Engineer: The target is a DUF469 domain-containing protein from Betaproteobacteria.

Target sequence: MSMKHNKRQRKKLHIGEFQEMGFHATADLSHPLDEAQRDALIDAFLEQCIEANDMLFGGGINRDLDGYIVADGKRKSATDEQRECVRQWLEGRPDFTAVRVEPLTDAWYGHD

Starting minibinder sequence: SAPAVIAEKLKQKFEAKLKAKGGKIKRSDIFNLMHEAKKEIYAELGDDKQLQPAAIKLGVLLNREYLKELAAQ

Backbone model:
Amino acid sequence: MSMKHNKRQRKKLHIGEFQEMGFHATADLSHPLDEAQRDALIDAFLEQCIEANDMLFGGGINRDLDGYIVADGKRKSATDEQRECVRQWLEGRPDFTAVRVEPLTDAWYGHD
Amino acid sequence: SAPAVIAEKLKQKFEAKLKAKGGKIKRSDIFNLMHEAKKEIYAELGDDKQLQPAAIKLGVLLNREYLKELAAQ
């Protein structure tokens, strides 16, 4: 018996040609931030890096930056170019150290 | 479905955190509180780590909806 999925099943399950890729990013804060500084930093990240390059961010900046990034759009995968945009933005900021932008992973099933 | 259950749990936890925060809610609060809610879901999932990626993806999508609501205020 075939255990293959048909097109409708693959679309519903986000597999095969409907796989969506994303990536994890982390960074440490190089200095303590008060609430206003933290808010300004996350707003800058979201506006200048994430939204400007057609991405969505699921994470936060509390004691560190930690989150997962996906492409903005239906059934779109993040790209290595977008990973590089994130790396460059974070490394270009004095607020961050220990920047890590991980390889692409499956956004539904394949990241820890 | 499991994704729908996770989405409802995330929403419930996030909205409780918003209520406890009180005051004027900022964009940064949306991201940070959703991130905290996601971590609590991870702890509740325990050994069922197959659902963790779905919680992350659903949290991103829910954040977009709450950000729209905040901007409308």

Analyst: All structures and binding outcomes here are computed predictions, with none measured experimentally.

Engineer: How does the binder mutant R27->K/P53->A compare with the starting template?

Analyst: It is predicted to be tolerated, without gain, so the template stays. In helix 2, K27 keeps the salt bridge to target D43 but loses the one to E51. In helix 3, A53 touches target W108, Y109 and H111, as proline does.

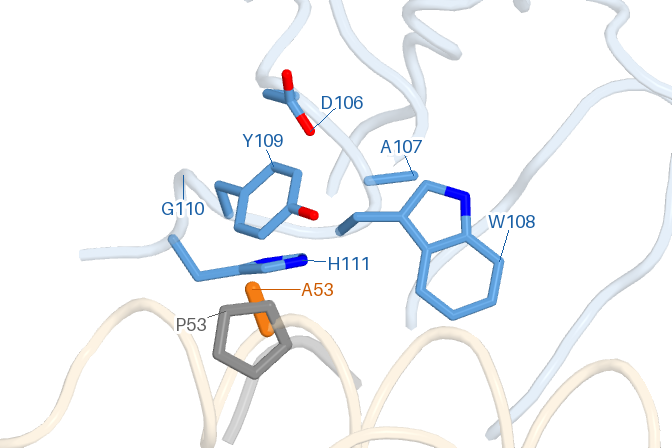
Binder P53->A near target W108, Y109 and H111, with the old side chain gray, the new one orange and target residues blue. The close-ups each come from a single predicted structure, whose polar contacts are dashed; the description keeps to bonds found in a majority of the models.

Engineer: What about H35->K in helix 2?

Analyst: The modelled interface deteriorates, and H35 stays. Histidine lies against target G59 and hydrogen-bonds to D66. Lysine trades those interactions for a salt bridge to target D64, while binder R27 loses target L46 and E51. A close polar fit may matter more here than added charge.

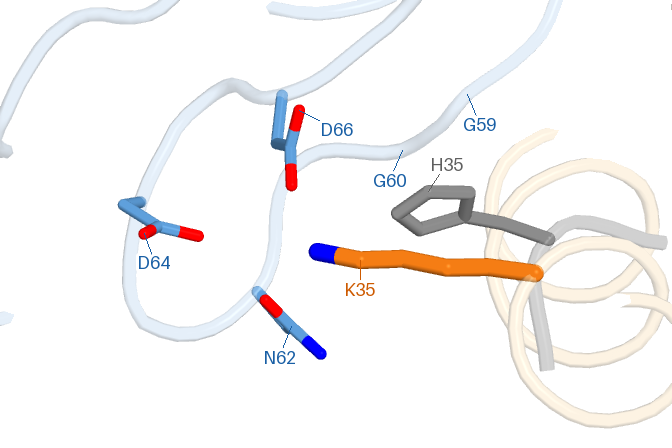
Binder H35->K beside target G59, D64 and D66.

Engineer: And K21->L/V60->L?

Analyst: The calculation disfavors the pair, which is dropped. In helix 1, K21 grazes target E35, and leucine finds no lasting partner. In helix 3, L60 keeps valine's contacts with target L56 and G58 and adds F57 and V70. That wider contact leaves the decline unexplained.

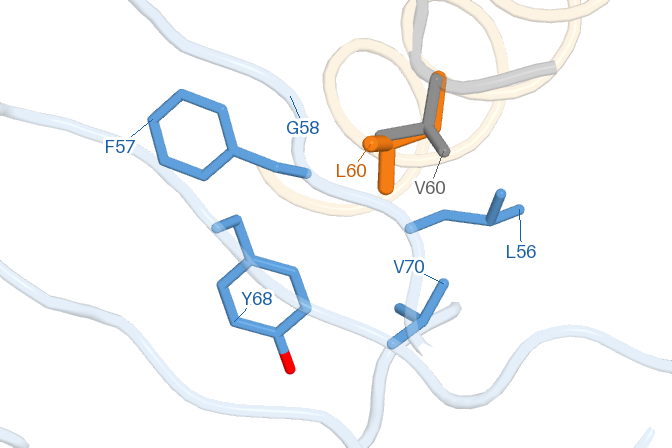
Binder V60->L among target L56, F57, G58 and V70.

Engineer: What does P53->A/R64->K do?

Analyst: The modelled interface improves, and this mutant becomes the template. A53 retains target Y109 but leaves W108 and H111. In helix 3, K64 preserves the salt bridge to target D72 and also rests against L56. Lysine's hydrocarbon stem may suit that leucine, though neither change can be credited alone.

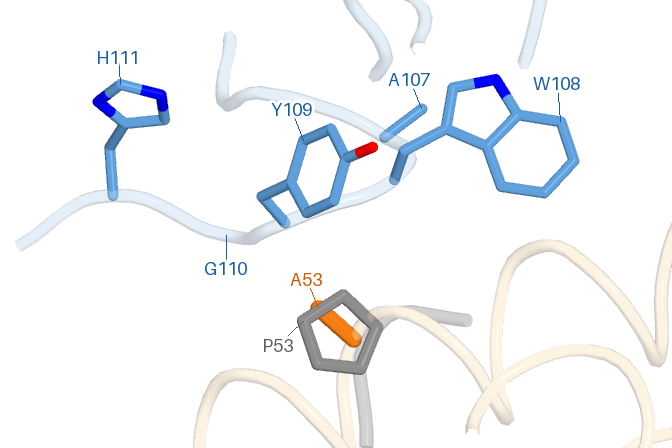
Binder P53->A facing the target loop from A107 to H111.

Engineer: How does A54->M fare in helix 3?

Analyst: It is strongly favored by the calculation and carried forward. Alanine only brushes target W108. Methionine lies against both W108 and Y109, and its backbone hydrogen-bonds to that of W108. The long, flexible, nonpolar side chain probably covers aromatic surface that alanine cannot reach.

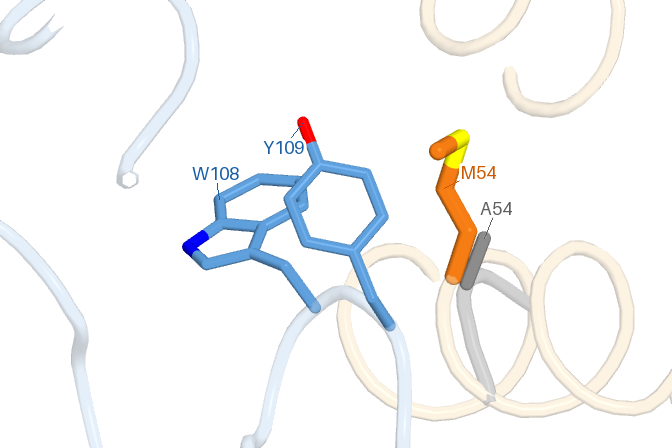
Binder A54->M beside target W108 and Y109.

Engineer: What happens with K64->N?

Analyst: The modelled interface holds level, and the template keeps lysine. Asparagine still touches target L56 but gives up the salt bridge to D72, suggesting that this charge pair contributes little.

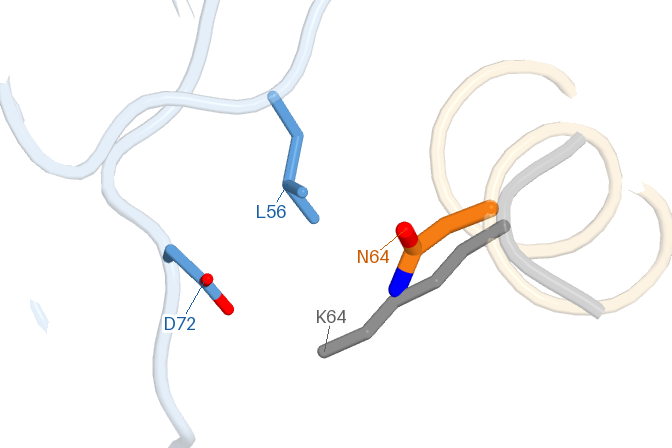
Binder K64->N near target L56 and D72.

Engineer: And A53->W/K57->V, both in helix 3?

Analyst: Together they are predicted to be damaging, so neither is kept. W53 exchanges target Y109 for Y68 and H111, hydrogen-bonding to H111 and the A107 backbone. V57 stays against target A107 and W108 but loses the E20 salt bridge. Binder M54 also loses its backbone bond to target W108, so the bulky ring may reseat that loop.

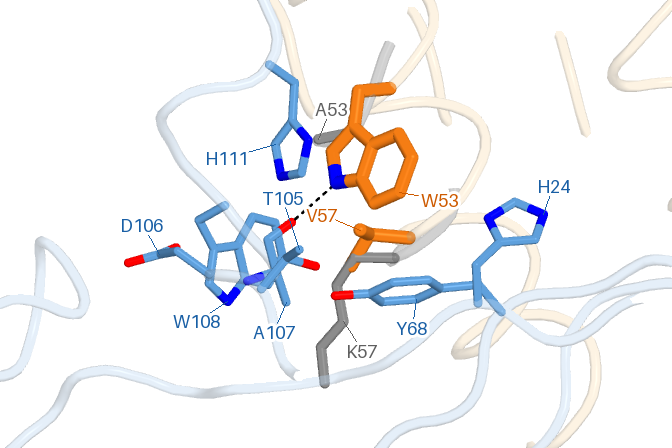
Binder A53->W/K57->V with target Y68, A107, W108 and H111.

Engineer: What comes of I56->Y/N63->L on the same helix?

Analyst: The modelled interface deteriorates sharply, leaving the template as it is. Y56 meets target Y68, as isoleucine does. L63 skims target F57 and G58, no longer reaching G59. Binder V60 loses target F57 and G58, while binder H35 and K38 gain hydrogen bonds to the target backbone. Either change might shift the helix on the target's strands.

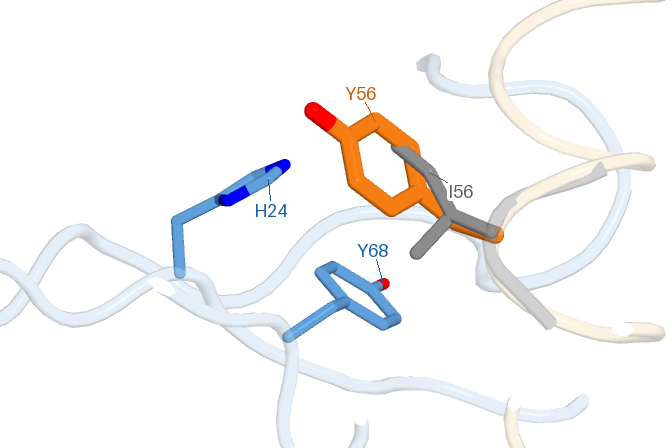
Binder I56->Y next to target H24 and Y68.

Engineer: How about R27->K/K57->M?

Analyst: The calculation is indifferent, so the template stands. K27 touches target L46 but lacks arginine's salt bridges to D43, E47 and E51. M57 replaces the bridge to target E20 with contact to V70, keeping A107 and W108. Nonpolar contact may offset the lost charge pairs.

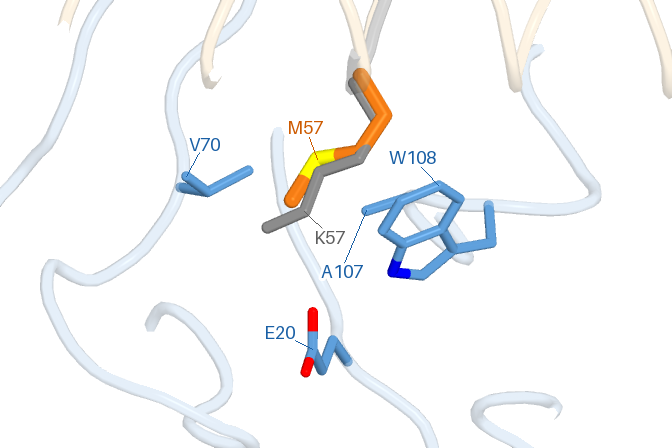
Binder K57->M among target E20, V70, A107 and W108.

Engineer: What is the result for L58->Y/K64->M?

Analyst: This helix 3 pair is heavily disfavored by the calculation and set aside. Position 58 touches target W108 either way, and M64 keeps target L56 without the D72 bridge. Since K64->N sheds that bridge harmlessly, a likelier cause is that binder M54 loses its packing against target W108, and binder Q50 against target Y109.

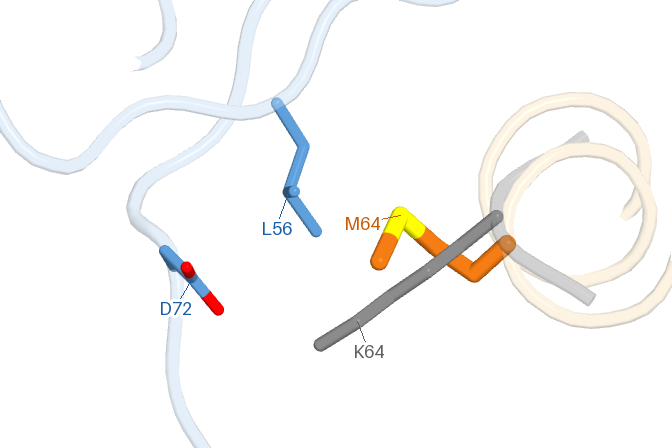
Binder K64->M near target L56 and D72.

Engineer: And Q50->V/A53->Y?

Analyst: The predicted effect is damaging, and both are dropped. In helix 3, V50 maintains glutamine's contact with target Y109. Y53 also keeps Y109, adding target Y68, G110 and a hydrogen bond to H24. As with tryptophan, a large ring may fit poorly here despite its reach, though neither mutant isolates that effect.

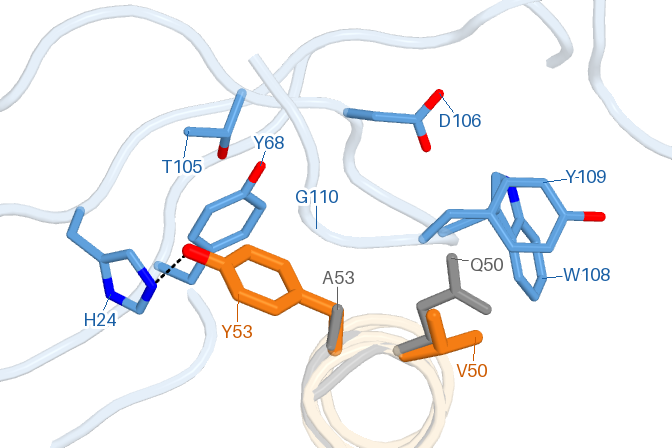
Binder Q50->V/A53->Y with target H24, Y68, Y109 and G110.

Engineer: What does A53->S give?

Analyst: Serine is predicted to be tolerated but no better, so alanine stays. It remains against target Y109 and adds a hydrogen bond to the G110 backbone, which may only repay the cost of taking its hydroxyl out of water.

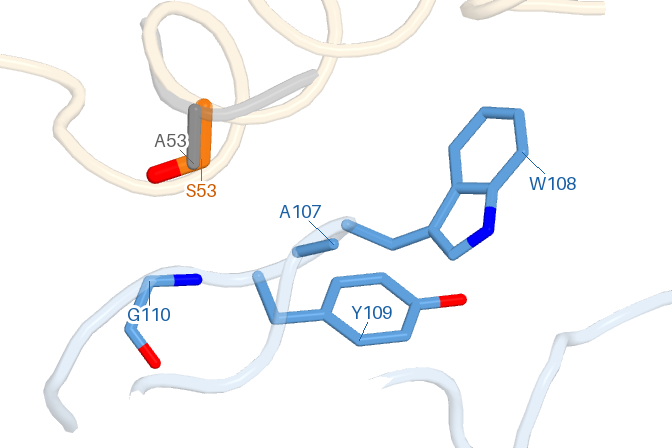
Binder A53->S beside target Y109 and G110.

Engineer: How does F31->Y/K57->I compare?

Analyst: The calculation has no clear preference, and the template is unchanged. In helix 2, Y31 keeps target L46 and F57 and adds I42. I57 swaps the target E20 bridge for contact with V70, while binder M54 loses its hold on target W108. The gains and losses may cancel.

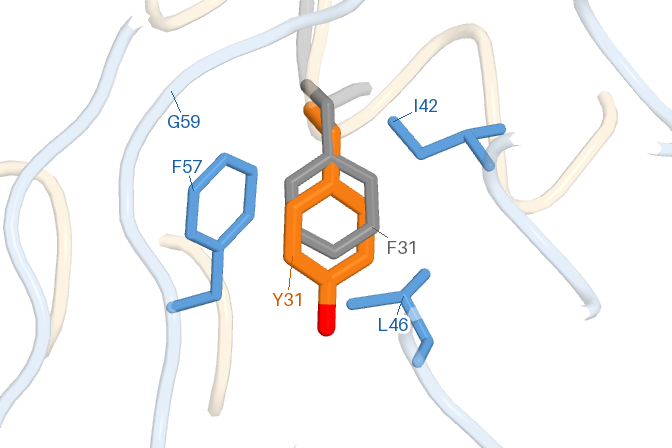
Binder F31->Y among target I42, L46 and F57.

Engineer: What about N63->T?

Analyst: It is predicted to be advantageous and joins the template. Asparagine lightly touches target F57, G58 and G59, and threonine only F57, but binder V60 now reaches target Y68. The benefit may be indirect, with a compact side chain letting helix 3 settle against the strands.

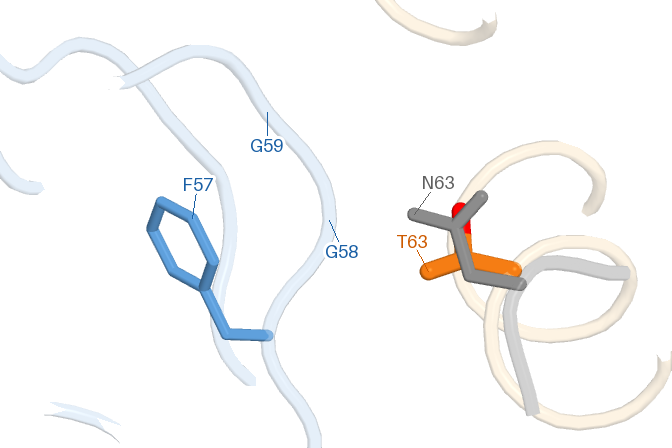
Binder N63->T alongside target F57, G58 and G59.

Engineer: And F31->Q/H35->Q?

Analyst: The modelled interface is about as good as before, so neither is adopted. Q31 keeps target L46 but trades packing against I42 and F57 for a hydrogen bond to the F57 backbone. Q35 keeps target G59, leaves G60, and hydrogen-bonds to the side chain and backbone of D66. Polar bonds apparently can replace some packing here.

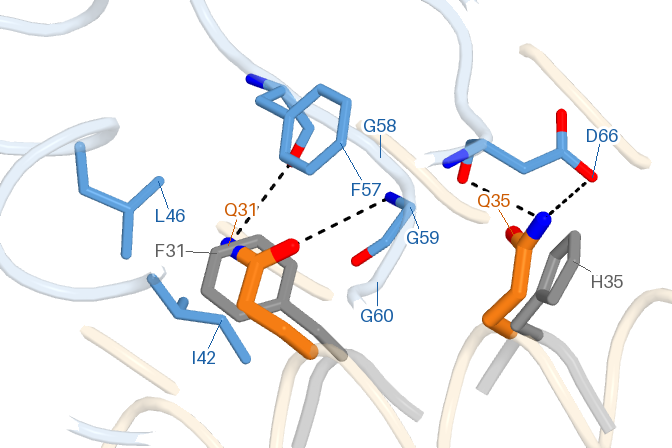
Binder F31->Q/H35->Q with target L46, F57, G59 and D66.

Engineer: What happens with F31->V/Y42->L?

Analyst: The calculation favors this helix 2 pair, making it the template. V31 reaches the same hydrophobic patch as phenylalanine, target I42, L46 and F57. Binder position 42 has no persistent target contact before or after, and binder R27 loses its bridge to target D43. The contacts do not explain the gain, which could come from either change.

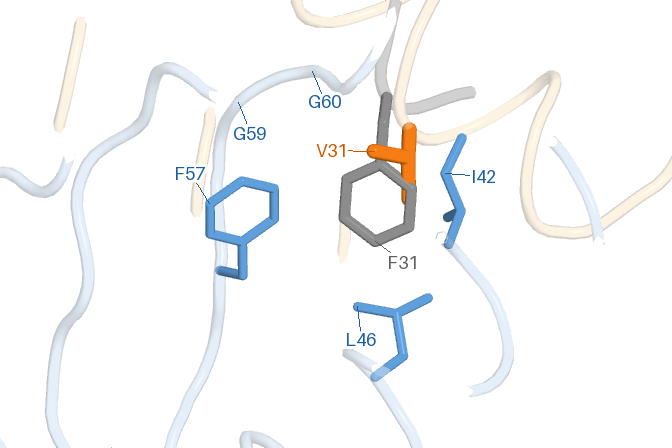
Binder F31->V facing target I42, L46 and F57.

Engineer: How does K64->N behave on this template?

Analyst: Again it is predicted to be neutral, and lysine remains. Contact with target L56 survives, the D72 bridge goes, and binder V60 picks up target F57.

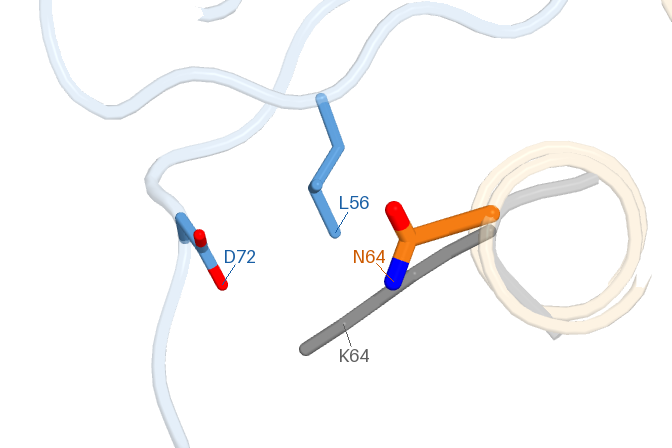
Binder K64->N with target L56 and D72.

Engineer: And E36->D in helix 2?

Analyst: The calculation rates it about the same, so glutamate stays. E36 only grazes target N62, and the shorter aspartate makes no stable contact, as suits a position at the rim.

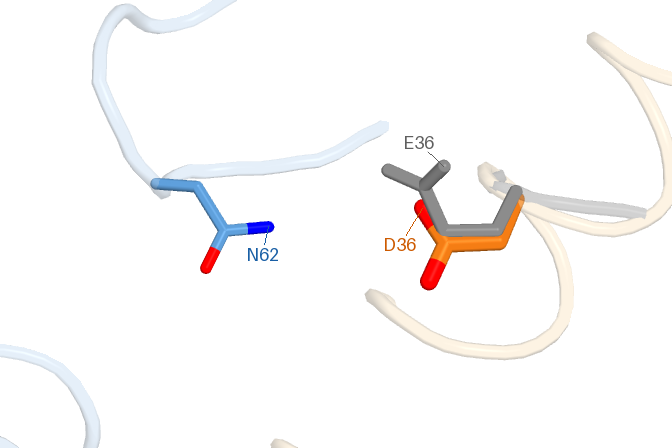
Binder E36->D near target N62.

Engineer: Which design ranks highest overall?

Analyst: The one carrying F31->V/Y42->L/P53->A/A54->M/N63->T/R64->K. The calculation favors it greatly over the start and models its interface with confidence.

Its sequence is: SAPAVIAEKLKQKFEAKLKAKGGKIKRSDIVNLMHEAKKEILAELGDDKQLQAMAIKLGVLLTKEYLKELAAQ

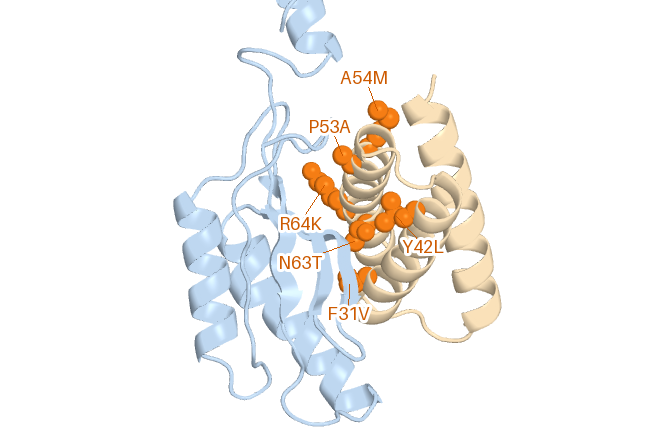
The final complex, with the target pale blue, the binder pale orange and side chains that differ from the start as orange spheres.

Engineer: What does this target want from a binder?

Analyst: The predictions favor nonpolar cover for target W108 and Y109, most clearly from methionine at binder position 54. Binder L58 and L61 also meet the tryptophan, while Q50 and a small residue at 53 meet the tyrosine. Along the target's strands, the favored binder has I56 and V60 against target Y68, with threonine at 63.

On helix 2, valine at 31 suffices for target I42, L46 and F57, and histidine or glutamine at 35 suits target G59 and D66. Binder K26 and S28 engage target D39, and binder N32 bonds to target I61 and N62, though no mutant tests them. The salt bridges from binder 27, 57 and 64 appear replaceable.

The predictions argue against lysine at 35 and, from paired changes only, against large aromatics at 53, tyrosine at 56 or 58, and leucine at 60 or 63. They favor preserving the fit against the target's aromatic loop and strands over adding bulk for extra contacts.